The target is an iron-sulfur cluster biosynthesis family protein from Bacillus alveayuensis.

Target sequence: MKITFTNKAIAKLLETVNNEQDCYVKLKYDTEGCGCTVSGIASLWIVKDIDDEDLRIKTNFLPVYVEKSEWIFFDEDMKIDFHESAHTYMLISPQQVLNPRMSCVVK

Starting nanobody, numbered sequentially along its chain: QVQLQESGGGLVQAGGSLRLSCAASGRALSNYAIGWFRQAPGKEREFVAAIEWSDGETYDADSVKGRFAISRDNAKNTVYLQMNSLKPEDTAVYYCAAPYAALYPYSEEYVRYWGQGTQVTVSS

The two are predicted to dock like this:
Amino acid sequence: MKITFTNKAIAKLLETVNNEQDCYVKLKYDTEGCGCTVSGIASLWIVKDIDDEDLRIKTNFLPVYVEKSEWIFFDEDMKIDFHESAHTYMLISPQQVLNPRMSCVVK
Amino acid sequence: QVQLQESGGGLVQAGGSLRLSCAASGRALSNYAIGWFRQAPGKEREFVAAIEWSDGETYDADSVKGRFAISRDNAKNTVYLQMNSLKPEDTAVYYCAAPYAALYPYSEEYVRYWGQGTQVTVSS
């Protein structure tokens, strides 16, 4: 799995993480919002802790952690962009737009 | 949060050696490189050397390449800067620093945490 941040995404995420202490960045496939087990939405989570189920992905900015069980919901090559006008992230790959309006939640 | 405590500065004659230490504590150290910037009198603070916490990859400024060596002791969470063949122009306050690891080349704006600084003076 390869994840790349655009310069806009780096700048925005840097603002967020500089206001936090001792944090990690997770890419989550969150199924709780949809109420079903086979449908969900990609989201960035800023968390204080990670565990053995979280696999570390080196990026061009902060490492991104993805739970082993959630790897199947993502593509092999992905880009995280930030849309300043909408104040939201976007998760895309060469094959698809995984989330055109991706939130970043501080947990 | 990450805390950085440097030590090992002092006065040394040109051609001599010093070893600086920086003890790092805190969580999420894998987000950072740990290393040094220095500020000579009347000059802006400049990057010297750093080592990525997770990968151990090292970086050094051209002005110190071949003379300074950066290393890490994993058991002590301590980063060392071995400074050899010191010159009067190496005289500065040396600050331990934690820039975001992937944002090389490192500038002050990418440094999340700073140490207090230690004076290194190289006499001719």

All structures and binding effects described here are computed predictions, not laboratory measurements.

Problem: Is the N31F mutant predicted to hold the target more tightly than the starting design, the first incumbent?

Solution: Seemingly not; its modelled grip loosens greatly. N31 in CDR1 hydrogen bonds to the backbone of target C23 and rests against target L62. Phenylalanine is bulkier and cannot make that bond, which may be why the mutant has no reliable pose.

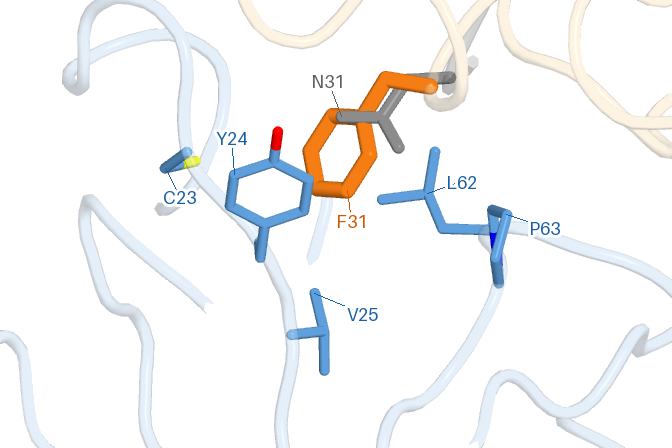
N31F near target C23 and L62, with the old side chain in gray, the new one in orange and target residues in blue. These views use one predicted model apiece and draw its polar contacts as dashes; the text goes by what most predictions agree on, which may be fewer bonds.

Problem: Does E52D make the modelled binder stickier to the target?

Solution: No, it is predicted to be about equally sticky. E52 in CDR2 forms a salt bridge with target K58, which the shorter aspartate only grazes. The bridge therefore seems dispensable, perhaps because binder D55 also pairs with that lysine. The incumbent stays.

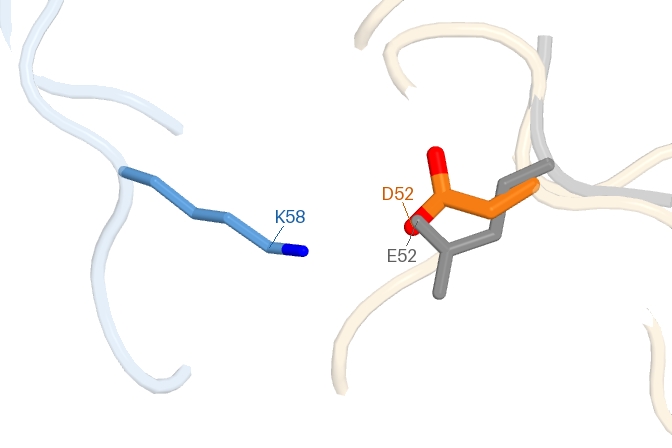
E52D beside target K58.

Problem: Are Y100K and Y113H together expected to increase affinity?

Solution: No; a large decrease is expected, and both are dropped. In CDR3, Y100 lies against target L14, V17, F61 and L62 and hydrogen bonds to target N18, while Y113 just brushes target D22. The mutant cannot be placed with confidence. A charged lysine in that greasy patch is the likelier cause, but the pairing leaves this open.

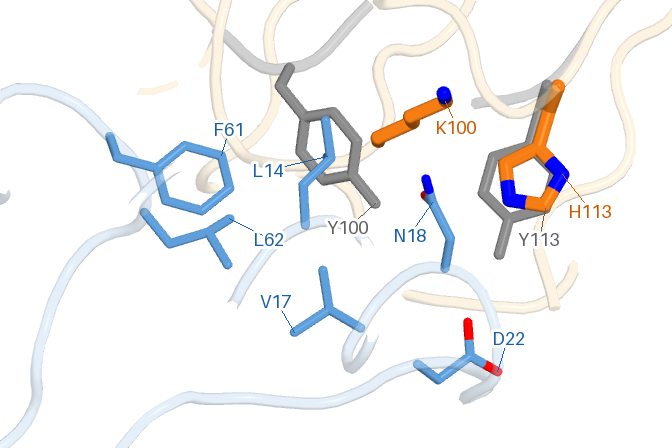
Y100K and Y113H laid onto the earlier pose, with target L14, V17, N18, D22, F61 and L62.

Problem: Does R112Y hurt or help predicted binding?

Solution: It hurts predicted binding badly and is discarded. R112 in CDR3 lies along target N18, hydrogen bonding to its side chain and to the backbones of target N18 and E20. Arginine can donate several hydrogen bonds at once, which a tyrosine hydroxyl cannot. That loss plausibly explains the mutant's uncertain placement.

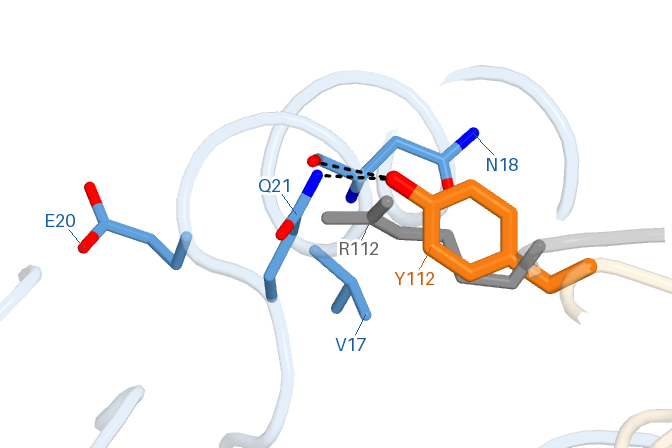
R112Y near target V17, N18 and E20.

Problem: Is predicted binding better after D55T and L103P, or not?

Solution: It is predicted to be worse, so neither is kept. D55 in CDR2 forms a salt bridge with target K58, and L103 in CDR3 sits against target F61. Threonine removes the charge, while proline shortens the hydrophobic reach and constrains the loop. No dependable pose emerges, and either substitution could be responsible.

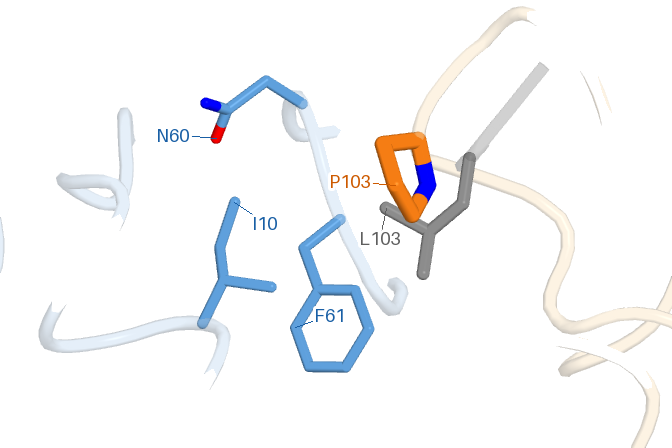
L103P near target N60 and F61.

Problem: Does the Y100S mutant retain, exceed or fall short of the incumbent's predicted binding?

Solution: It falls far short in the prediction and is set aside. Serine keeps a hydroxyl but lacks the ring that covers target L14, V17, F61 and L62 and carries that hydroxyl to target N18. With no convincing pose after this single change, Y100 appears to be an anchor.

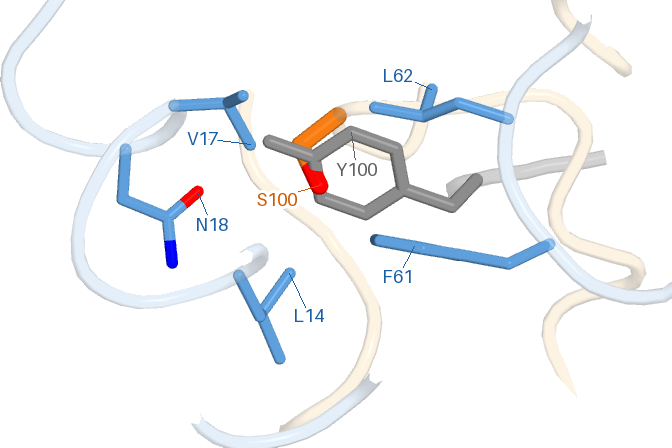
Y100S laid onto the earlier pose, with target L14, V17, N18, F61 and L62.

Problem: Is the R112I mutant predicted to grip the target more tightly?

Solution: Seemingly not; its modelled hold is much weaker, and the incumbent stands. An isoleucine side chain offers no hydrogen bonds to target N18 or the nearby backbone, and the mutant finds no settled pose. As with tyrosine, the likely problem is losing arginine's long, charged donor.

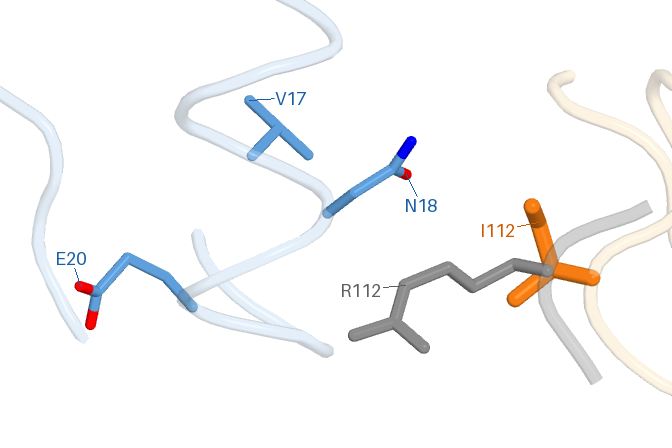
R112I near target V17, N18 and E20.

Problem: Do R27S and R112L make the modelled binder stickier?

Solution: No, it is predicted to be far less sticky, and both are rejected. R27 in CDR1 forms a salt bridge with target D49 and hydrogen bonds to the backbone of target K48. Serine is short and neutral, and leucine cannot replace R112's hydrogen bonds. The pose becomes unreliable. Since losing R112 alone has been so costly, this says little about position 27.

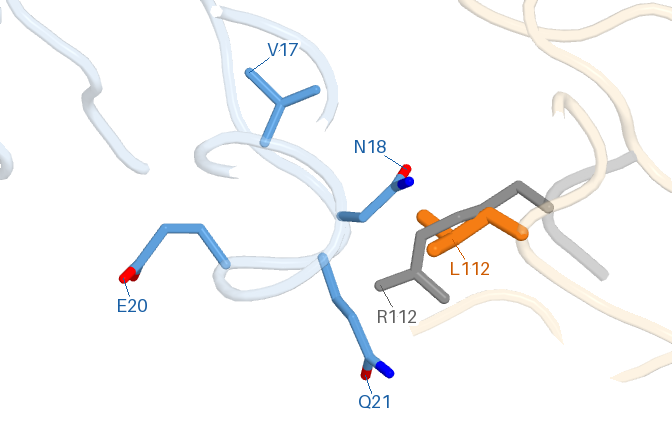
R112L near target V17, N18 and E20.

Problem: Is P99A expected to increase affinity?

Solution: No; a decrease is expected, so proline stays. Neither residue at this CDR3 position touches the target steadily. The mutant even adds contacts, from binder S54 to target R56 and binder Y110 to target L14, so contacts do not explain the result. Proline may hold the loop in shape for its neighbour Y100.

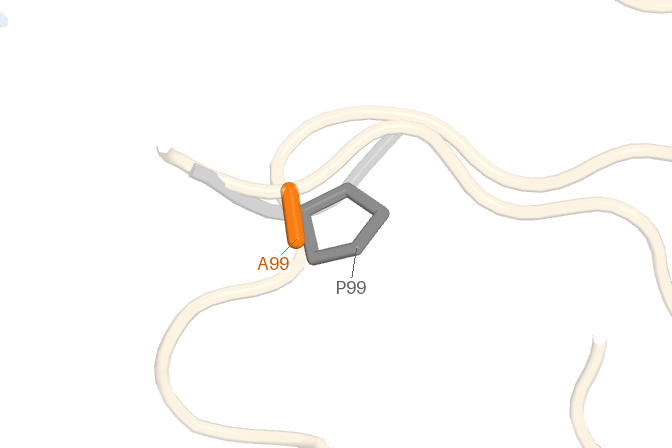
P99A, with no target residue close enough to be drawn.

Problem: Does R27K hurt or help predicted binding?

Solution: It helps in the prediction, and the mutant becomes the incumbent. Lysine keeps the salt bridge to target D49 and the hydrogen bond to the target K48 backbone. It also settles against target D22, which binder A28 stops touching. The slimmer positive side chain may fit this acidic corner more comfortably.

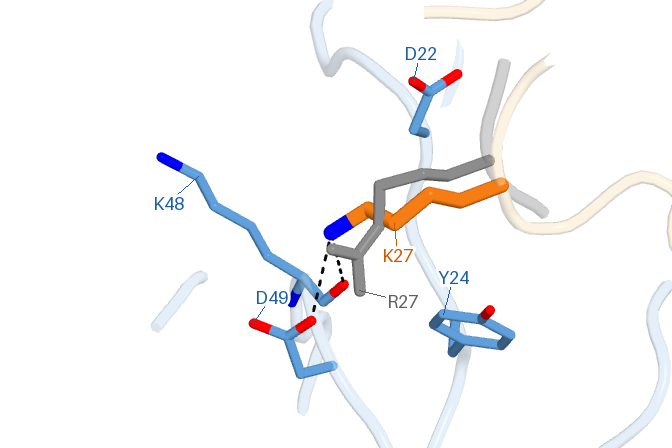
R27K among target D22, Y24, K48 and D49.

Problem: Is predicted binding better after A28Y, or not?

Solution: It is predicted to be far better, and Y28 joins K27 in the incumbent. Alanine at this CDR1 position touches target Y24 and bonds to it through the backbone. Tyrosine spreads across target D22, C23 and Y24 and hydrogen bonds to the target K48 backbone. Binder Y32 also gains contact with target D22, while binder V2 loses its bond to D22 and Y100 slips off target V17. The ring seems to fill space that alanine leaves empty.

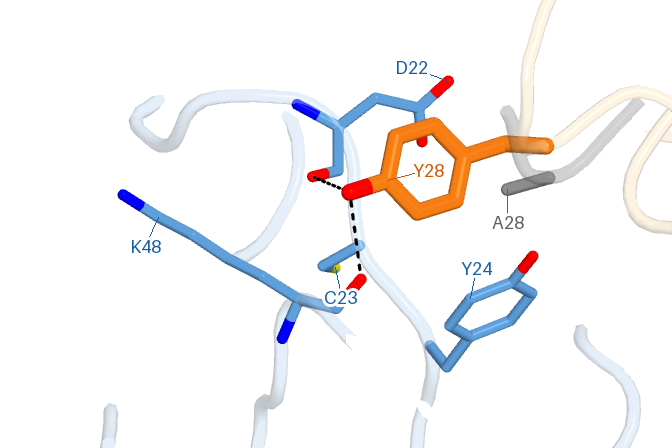
A28Y against target D22, C23, Y24 and K48.

Problem: Does the mutant with S54R and D55E retain, exceed or fall short of the incumbent's predicted binding?

Solution: It exceeds it in the prediction, and both CDR2 substitutions are carried forward. S54 hydrogen bonds to target R56, whereas R54 lies against it despite their like charges. The longer E55 trades aspartate's salt bridge with target K58 for one with R56, perhaps easing that repulsion, and still touches K58. Binder S30 shifts its hydrogen bond from target Y65 to R56, and binder R112 gains a salt bridge with target D22. Neither substitution can be credited alone.

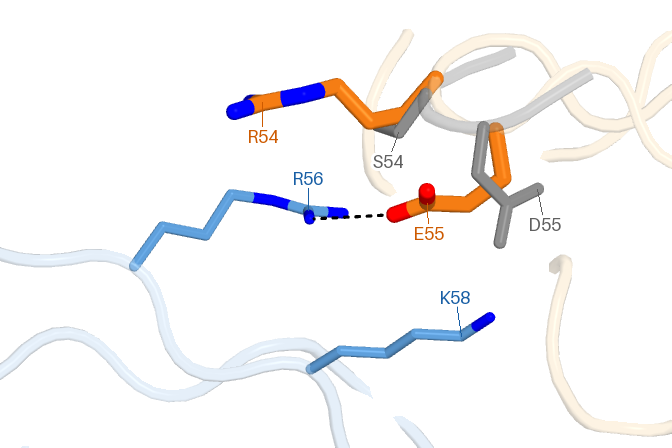
S54R and D55E beside target R56 and K58.

Problem: Is the Y28A mutant predicted to hold on more tightly?

Solution: Seemingly not; its modelled grip loosens sharply, and Y28 remains. In the incumbent, Y28 hydrogen bonds to the backbones of target D22 and K48. Alanine still touches target D22 and Y24, with a backbone bond to Y24, but loses both of tyrosine's bonds and the contact with target C23. Binder K27, S30 and Y32 each lose a hydrogen bond too, suggesting that the tyrosine steadies much of CDR1.

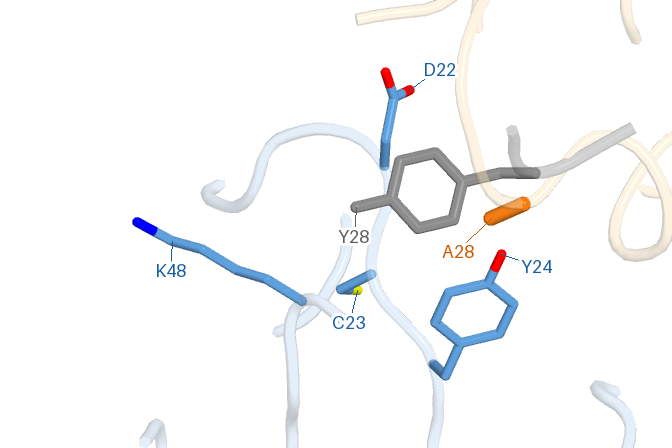
Y28A near target D22, C23, Y24 and K48.

Problem: Does S30T make the modelled binder stickier?

Solution: No, it is predicted to be about as sticky, so S30 stays. This CDR1 residue hydrogen bonds to target R56 through its own backbone, which threonine does equally well. Binder E55 moves its salt bridge from target R56 to K58 at no evident cost.

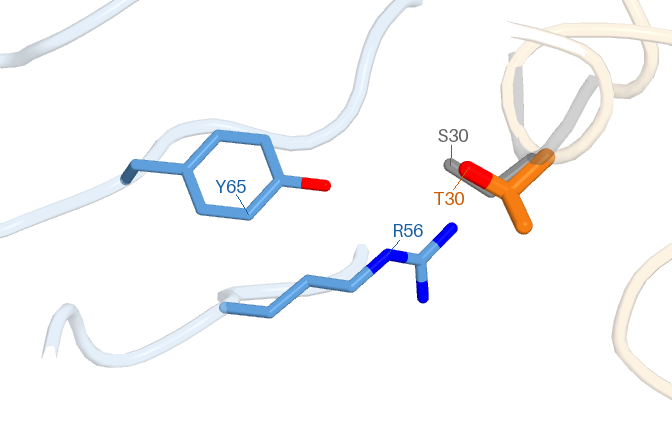
S30T near target R56 and Y65.

Problem: Is Y28F expected to increase affinity?

Solution: No; a large decrease is expected, and the incumbent is unchanged. Phenylalanine still covers target D22, C23 and Y24, but the hydrogen bonds to the target D22 and K48 backbones vanish. Binder S30, Y32 and E55 also lose contacts. Only a hydroxyl has been removed, so the ring alone appears insufficient.

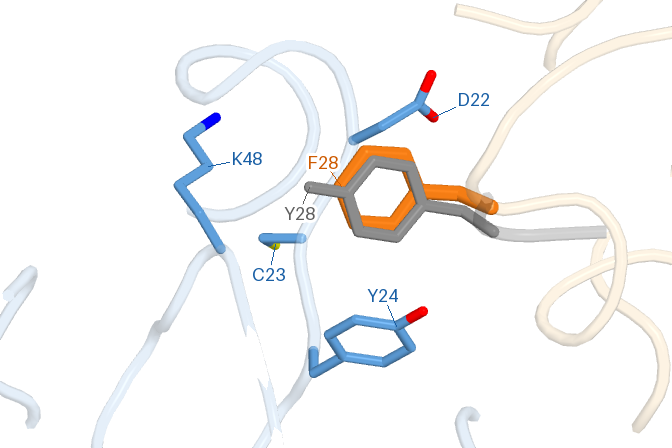
Y28F against target D22, C23, Y24 and K48.

Problem: Does Y28R hurt or help predicted binding?

Solution: It hurts predicted binding severely and is not adopted. Arginine can donate hydrogen bonds, but it is flexible and charged, and the mutant has no trustworthy pose. Together with alanine and phenylalanine, this suggests that the site around target D22, C23 and Y24 favors a rigid ring with a polar tip.

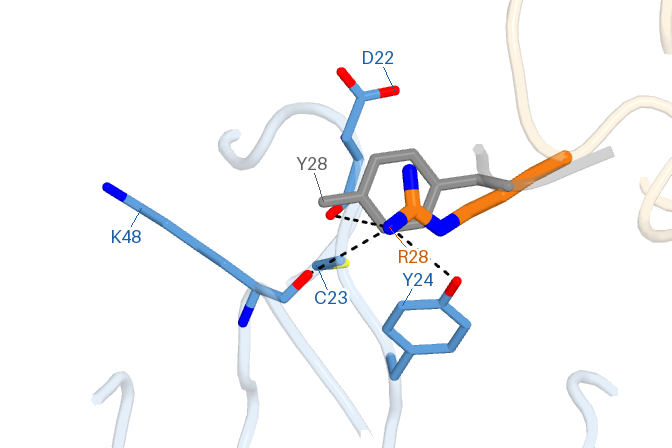
Y28R near target D22, C23, Y24 and K48.

Problem: Is predicted binding better after R54Y, or not?

Solution: It is predicted to be about the same, so R54 is kept. Tyrosine also rests on target R56, without the charge repulsion. Binder S30 gains a hydrogen bond to target Y65, and E55 switches from target R56 to K58. Binder Y28 loses both its bonds to the target backbone. Gains and losses may cancel, but this cautions against attributing all of Y28's value to those bonds.

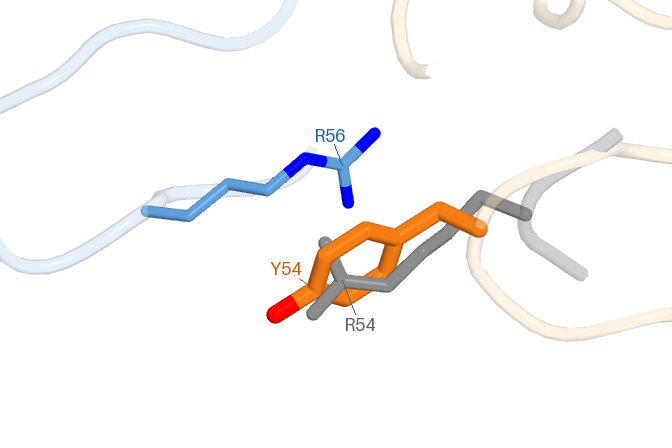
R54Y beside target R56.

Problem: Does the Y32F mutant retain, exceed or fall short of the incumbent's predicted binding?

Solution: It falls short in the prediction, and Y32 stays. This CDR1 tyrosine both touches target D22 and hydrogen bonds to it, while phenylalanine only touches it. Binder S30 loses its bond to target R56, and binder R112 its bond to the target V17 backbone and its packing against D22. The hydroxyl probably helps organize the contacts around that aspartate.

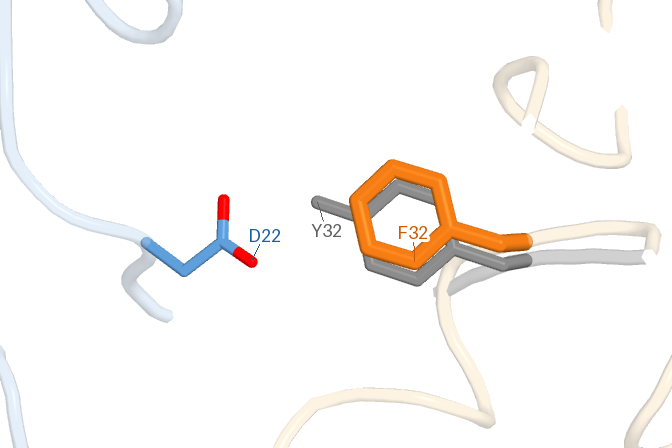
Y32F beside target D22.

The best design overall carries R27K, A28Y, S54R and D55E. It has a confidently modelled interface and is predicted to bind far better than the start.

Final sequence: QVQLQESGGGLVQAGGSLRLSCAASGKYLSNYAIGWFRQAPGKEREFVAAIEWREGETYDADSVKGRFAISRDNAKNTVYLQMNSLKPEDTAVYYCAAPYAALYPYSEEYVRYWGQGTQVTVSS

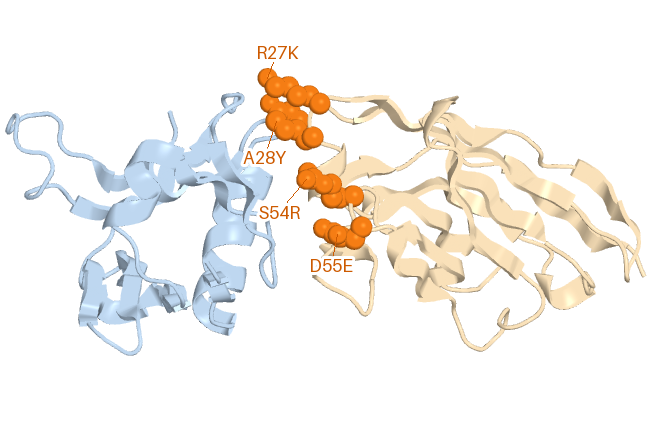
The final complex, with the target in pale blue, the binder in pale orange and side chains that differ from the start as orange spheres.

The predictions favor a binder that covers the target's hydrophobic patch at L14, F61 and L62 with Y100, flanked by A102, L103 and Y110. They also favor hydrogen bond donors around target D22 and the nearby backbone: tyrosines at binder positions 28 and 32, asparagine at 31 and arginine at 112. Lysine at 27 suits target D49, and proline at 99 seems to help indirectly.

Near target R56 and K58 there is more freedom. The R54 and E55 pair is favored, but D52, T30 and Y54 each leave predicted binding about unchanged. The changes to avoid are removing the hydroxyl at 28 or 32, giving up the ring at 28 or 100, placing phenylalanine at 31, and replacing R112 with a hydrophobic or aromatic side chain.